# Side-chain edits in a minibinder against a SAVED domain protein

The site on this target, a SMODS-associated and fused to various effectors (SAVED) domain-containing protein, poses a mixed chemical problem. Its largely helical surface intersperses nonpolar groups with polar and charged ones, so a binder must cover the former without stranding the latter away from water. All structures and outcomes here are model predictions, not experimental findings.

Target sequence: MTNKFTLGLCQKRHDIKAVDTYIFNDGDIKFPIDPQMLRTTVAKRFHDLGIKQGADLTLFVTGLTPALTAVIRICFKNSITLTLMHYDNDSGNYIPDKIFTGNDVCYDIEYPAWVACP

Starting 63-residue minibinder: GLTKNEVFEKAVEAFKKKLEDRGLSEEEIDERLEKFRNFLSEVFKFFDDDDELNVEGFMKVFL

Modelled complex:
């Protein structure tokens, strides 16, 4: 329960009914785009929301591609399961897209393949 | 570039400077610096040695 999170990526003029919490609120993204600044913002937001290594995140995709890749990189590097929700205009529905699980990425960073990742 | 630790310490120094500019007492500054260091340490766990961090961009996120 406390390990599962549902968020929106970028707050827009038009809010998503399914979420009331966003990674990037209005004004959080500065131009020109700085990928490291975006990753730092994600990390800070995850900390503020209690999202830790091994968490399970469902993310409603909105806004800028560099914001999305920042989230993907942080989740990948920190063994956070990530499911993206893509809006499909034709159906009016959100389509789930499980990008990876925490198990898929645990072996690459702090635990060599010979050490089981929890 | 700067190491992760160098970015960390420079961020703490910049935060301290802003608190001093606001006229806080040494005790208030020390208390807020301790909390900031703890917070920063938790955020830095999301990064590893091959991440490029820069002090200026980083500070815009936090300050």

Each mutant is made from and compared with the template, the best design so far. Edits always refer to binder residues.

## 1. Asp51Asn, Val61Ile

Together, Asp51Asn and Val61Ile are predicted to be damaging. The first neutralizes a loop carboxylate paired with target Arg73; the second enlarges a helix 3 side chain lying against target Thr40, Thr41 and Lys44. The mutant has no reliable pose, and either edit could be responsible.

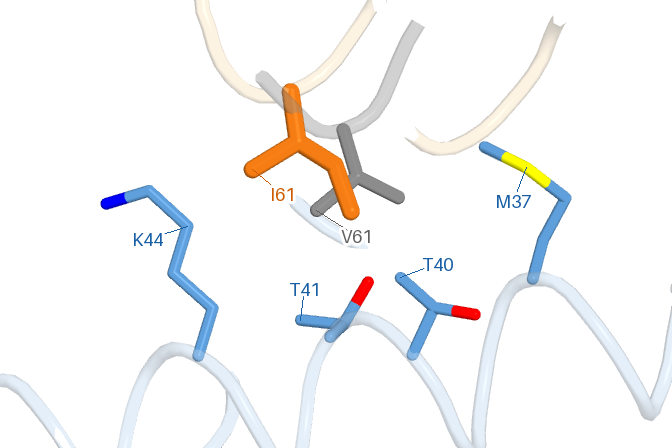
Val61Ile near target Met37, Thr40, Thr41 and Lys44, with the old side chain gray, the new one orange and target residues blue. These views use one predicted model apiece and draw its polar contacts as dashes; only those that persist from model to model count as bonds in the text.

## 2. Asp50Leu

Asp50Leu gives a poorer predicted binder that cannot be placed with confidence. The template's loop aspartate forms salt bridges with target Arg73 and Lys77. Leucine can form neither, suggesting that negative charge matters here.

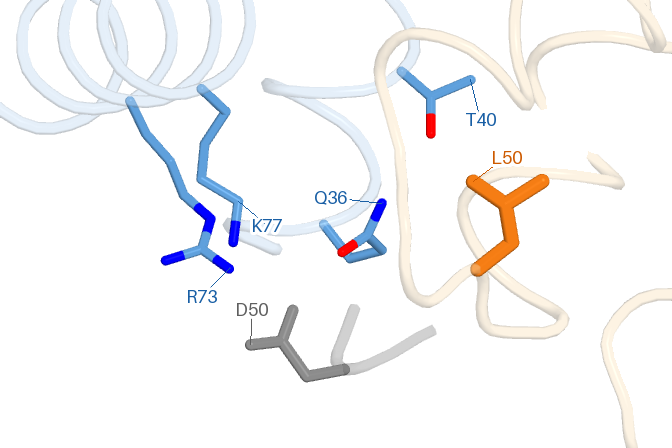
Asp50Leu laid onto the template's pose, with target Gln36, Thr40, Arg73 and Lys77.

## 3. Val43Tyr, Phe47Ile

The mutant carrying Val43Tyr and Phe47Ile ranks lower. In the template, Val43 of helix 2 meets target Ala43, Lys44 and His47, while loop residue Phe47 covers target Arg39, Thr40, Ala43 and Ile74. Tyrosine may crowd one patch, or isoleucine underfill the other, but the new geometry is uncertain.

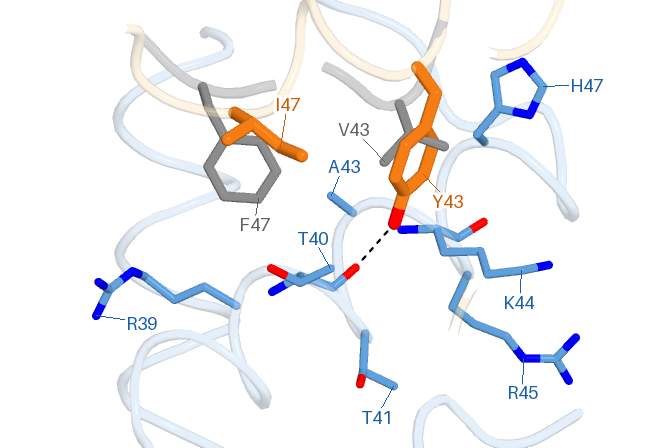
Val43Tyr and Phe47Ile near target Arg39, Thr40, Ala43, Lys44 and His47.

## 4. Asp30Glu, Asp48Pro, Asp51Glu, Met59Ile

Asp30Glu, Asp48Pro, Asp51Glu and Met59Ile are predicted to be tolerated, ranking about level with the template, which is retained. Proline removes a salt bridge to target Lys77, whereas binder Glu51 keeps the bridge to target Arg73 and adds one to Arg39. These changes may offset each other. Binder positions 30 and 59 make no persistent target contact before or after.

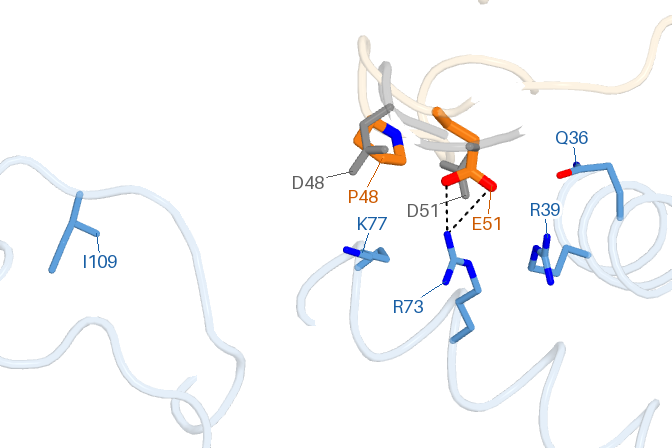
Asp51Glu and Asp48Pro near target Arg39, Arg73 and Lys77.

## 5. Asp48Val, Asn54Arg, Phe58Asn, Val61Thr

Combining Asp48Val, Asn54Arg, Phe58Asn and Val61Thr is expected to reduce affinity. The edits remove a charged partner of target Lys77, alter a glancing contact with target Asp34, and put polar groups in place of two hydrophobic ones over target Thr40. Lost packing and charge pairing are plausible causes, although no dependable complex emerges.

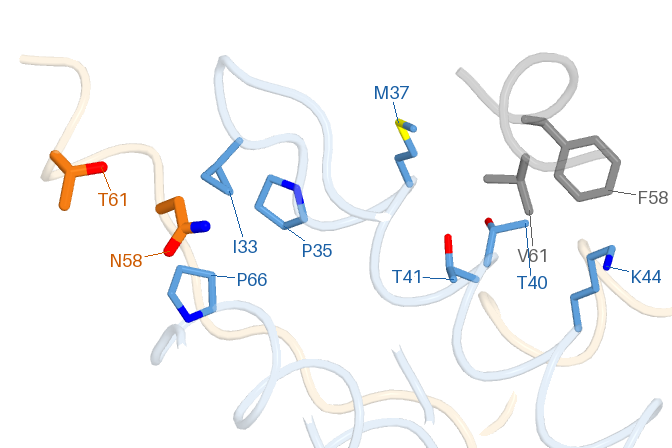
Val61Thr and Phe58Asn overlaid on the template's pose, near target Met37, Thr40, Thr41 and Lys44.

## 6. Phe39Glu, Asn54Asp

With Phe39Glu and Asn54Asp, the mutant ranks far higher and becomes the template. Binder Phe39, in helix 2, rests against target Lys44 and His47; glutamate instead forms a salt bridge with that lysine, despite the like charge of target Asp48 nearby. Binder position 54 goes from grazing target Asp34 to having no stable contact. The new bridge is the likelier explanation, but the edits are not separated.

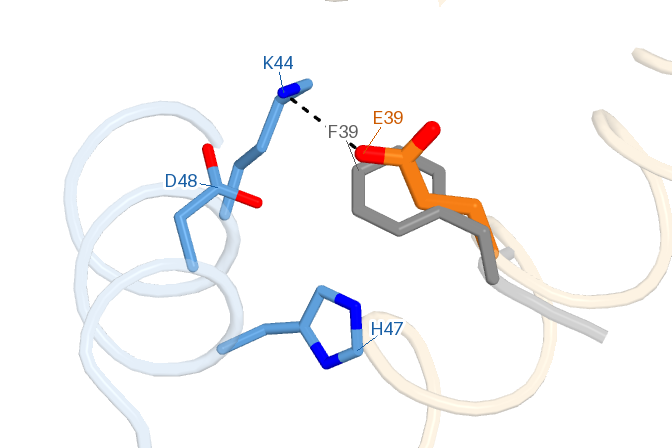
Phe39Glu with target Lys44, His47 and Asp48.

## 7. Thr3Ser, Ala11Met, Phe15Lys, Gly57Ala

The set Thr3Ser, Ala11Met, Phe15Lys and Gly57Ala is predicted to be advantageous and is carried forward. Only position 57, in binder helix 3, lies at the interface: glycine scarcely reaches target Met37, whereas alanine sits against both Gln36 and Met37. Its methyl group may fill a small gap and stabilize the helix, though the other three edits could contribute through the fold.

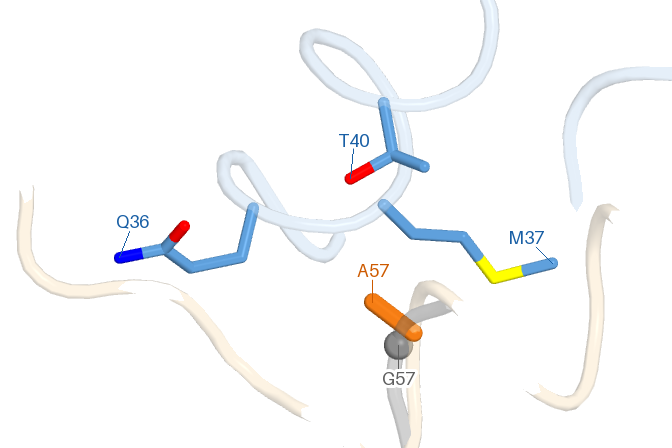
Gly57Ala with target Gln36, Met37 and Thr40.

## 8. Asp51Glu, Phe58Trp

Asp51Glu and Phe58Trp yield a better predicted binder, and both are kept. Tryptophan preserves the aromatic packing on target Thr40 and adds a hydrogen bond to it. Binder Asp51 bridges target Arg73 and Lys77 in this template, but glutamate retains only Arg73, and binder Glu52 loses a backbone hydrogen bond to target Gln36. The indole may outweigh these losses, since it suits threonine's combination of methyl and hydroxyl groups, but it is not tested alone.

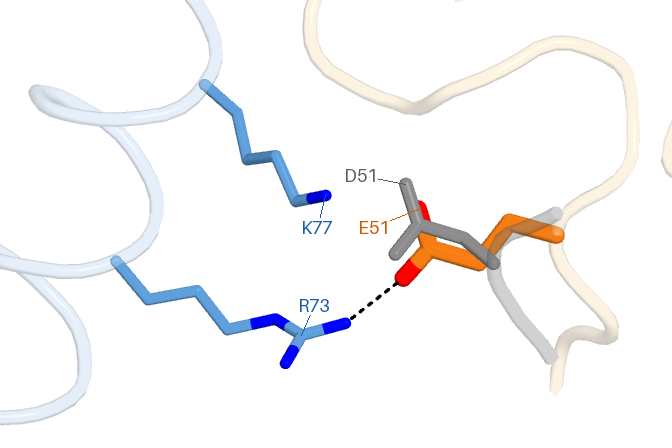
Asp51Glu with target Arg73 and Lys77.

## 9. Leu24Ala, Lys45Tyr

Leu24Ala with Lys45Tyr is predicted to be severely damaging, leaving no trustworthy pose. In the template, Leu24 has no lasting target contact and Lys45 only brushes target Gln53 and Asn78, so the contacts do not explain the result.

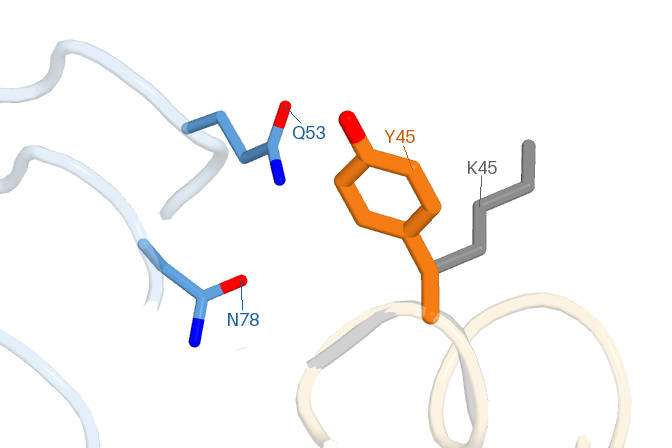
Lys45Tyr superposed on the template's pose, with target Gln53 and Asn78.

## 10. Glu39Asn, Phe47Gly

Glu39Asn plus Phe47Gly is expected to reduce affinity sharply. Asparagine cannot keep the salt bridge to target Lys44, and glycine removes the ring covering target Arg39, Ala43 and Ile74. Both losses may count; the mutant's placement is unresolved.

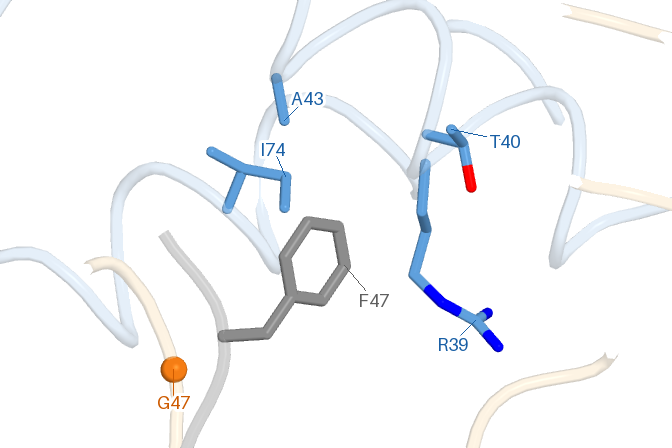
Phe47Gly laid onto the template's pose, with target Arg39, Thr40, Ala43 and Ile74.

## 11. Phe44Leu

Phe44Leu ranks higher and joins the template. Neither side chain at this helix 2 position steadily touches the target, and binder Val61 loses its contact with target Lys44. The interface offers no explanation; better packing within the binder is one possibility.

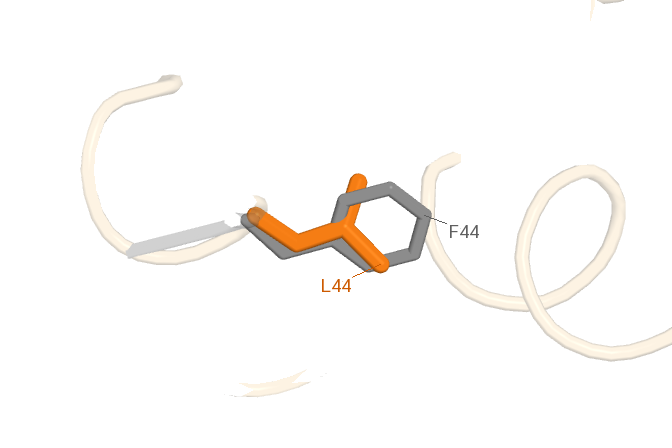
Phe44Leu, with no target residue close enough to be drawn.

## 12. Phe47Lys

Phe47Lys produces a far poorer predicted binder, with no credible docking arrangement. Lysine replaces the ring over target Ala43 and Ile74 with a flexible chain and would bring positive charge toward target Arg39. Consistent with the isoleucine and glycine mutants, this single edit suggests that the patch favors a broad hydrophobic side chain.

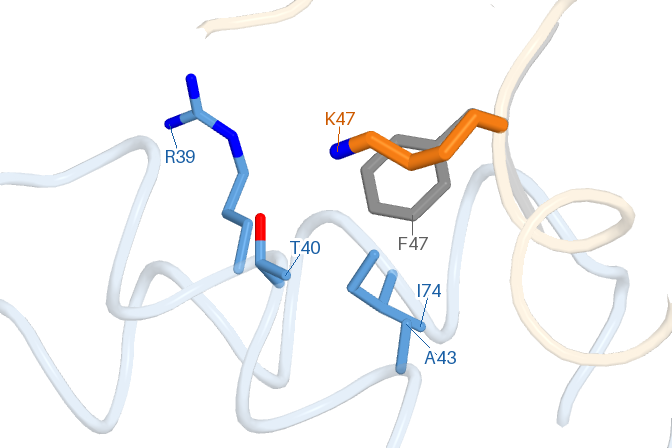
Phe47Lys with target Arg39, Thr40, Ala43 and Ile74.

## 13. Glu39Arg, Leu53Tyr, Ala57Leu, Val61Leu

The combination of Glu39Arg, Leu53Tyr, Ala57Leu and Val61Leu ranks far lower. Arginine reverses the charge facing target Lys44, and the other edits enlarge side chains near target Gln36, Met37 and Thr40. Repulsion and crowding are both plausible, but the pose is too uncertain to distinguish them.

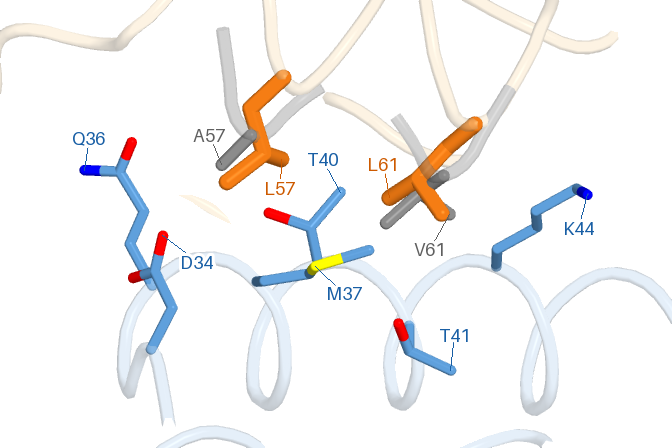
Val61Leu and Ala57Leu near target Gln36, Met37, Thr40 and Lys44.

## 14. Glu42Phe

Glu42Phe is predicted to be damaging. This helix 2 position keeps its contact with target His47 and gains one with Lys52. Elsewhere, target Ile74 exchanges binder Phe47 for binder Phe46, and binder Glu51 switches from target Arg73 to Arg39. The ring's extra contact may come at the cost of a less favorable overall fit.

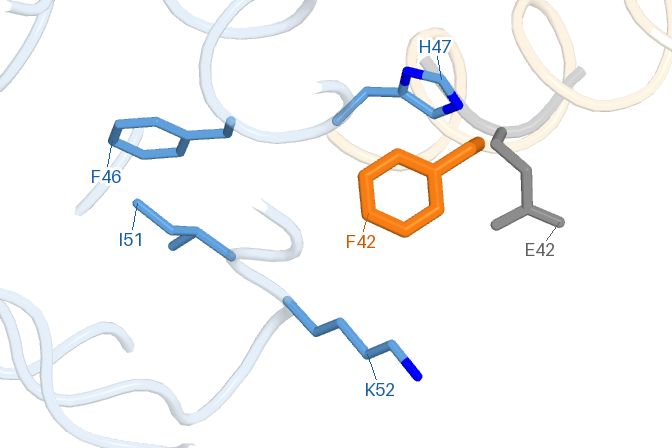
Glu42Phe with target Phe46, His47, Ile51 and Lys52.

## 15. Lys45His, Glu52Ile, Ala57Leu, Phe62Trp

Lys45His, Glu52Ile, Ala57Leu and Phe62Trp together make a much poorer predicted binder. Binder position 57 trades target Gln36 for Asp34, Trp62 keeps target Lys44 but loses Thr40, and binder Glu39 loses its salt bridge. Binder His45 remains peripheral. New hydrogen bonds, including one from the binder's Ile52 backbone to target Gln36, apparently fail to compensate.

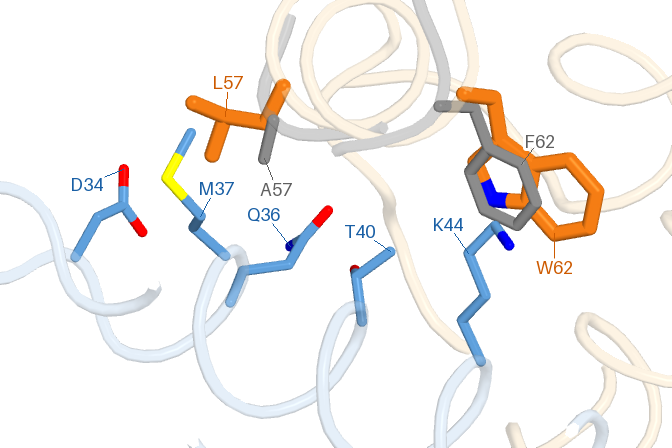
Ala57Leu and Phe62Trp with target Asp34, Gln36, Met37, Thr40 and Lys44.

## 16. Ala57Leu, Phe62Glu

Pairing Ala57Leu with Phe62Glu is expected to reduce affinity greatly. Leucine meets target Asp34 instead of Gln36 and Met37. Glutamate only skims target Lys44, where phenylalanine covers both it and Thr40, and binder Trp58 loses its hydrogen bond. Helix 3 appears less well seated, through either edit or both.

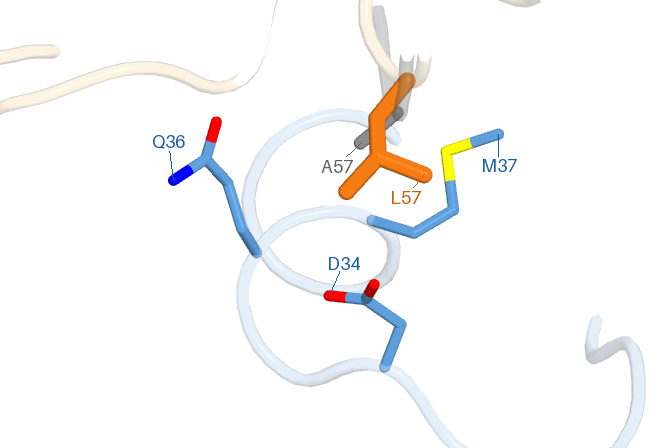
Ala57Leu with target Asp34, Gln36 and Met37.

## The final design and what the target favors

Mutant 11 is the best design overall and ranks far higher than the start. It carries Thr3Ser, Ala11Met, Phe15Lys, Phe39Glu, Phe44Leu, Asp51Glu, Asn54Asp, Gly57Ala and Phe58Trp.

Final sequence: GLSKNEVFEKMVEAKKKKLEDRGLSEEEIDERLEKFRNELSEVLKFFDDDEELDVEAWMKVFL

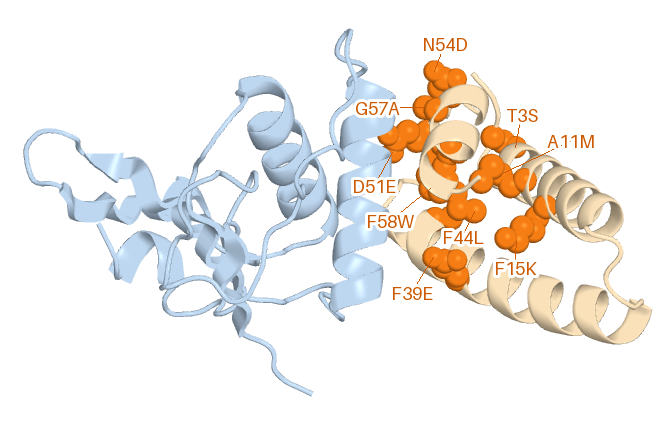
The final complex, with the target pale blue, the binder pale orange and side chains that differ from the start as orange spheres.

The predictions favor a hydrophobic center flanked by acidic side chains. Binder Val43, Phe46 and Phe47 surround target Ala43, with the clearest evidence for retaining the ring at 47. Binder Glu39, Asp48 and Glu51 pair with target Lys44, Lys77 and Arg73, respectively, although the bridge from 48 is dispensable in one combination. Along helix 3, the favored pattern is a small Ala57, a hydrogen-bonding aromatic Trp58 and nonpolar Val61 and Phe62, which together cover target Gln36, Met37, Thr40 and Lys44.

Single edits argue against lysine at binder position 47, phenylalanine at 42 and, in the starting design, leucine at 50. The predictions also disfavor leucine at 57 and loss of the acid at 39, though these changes appear only alongside others.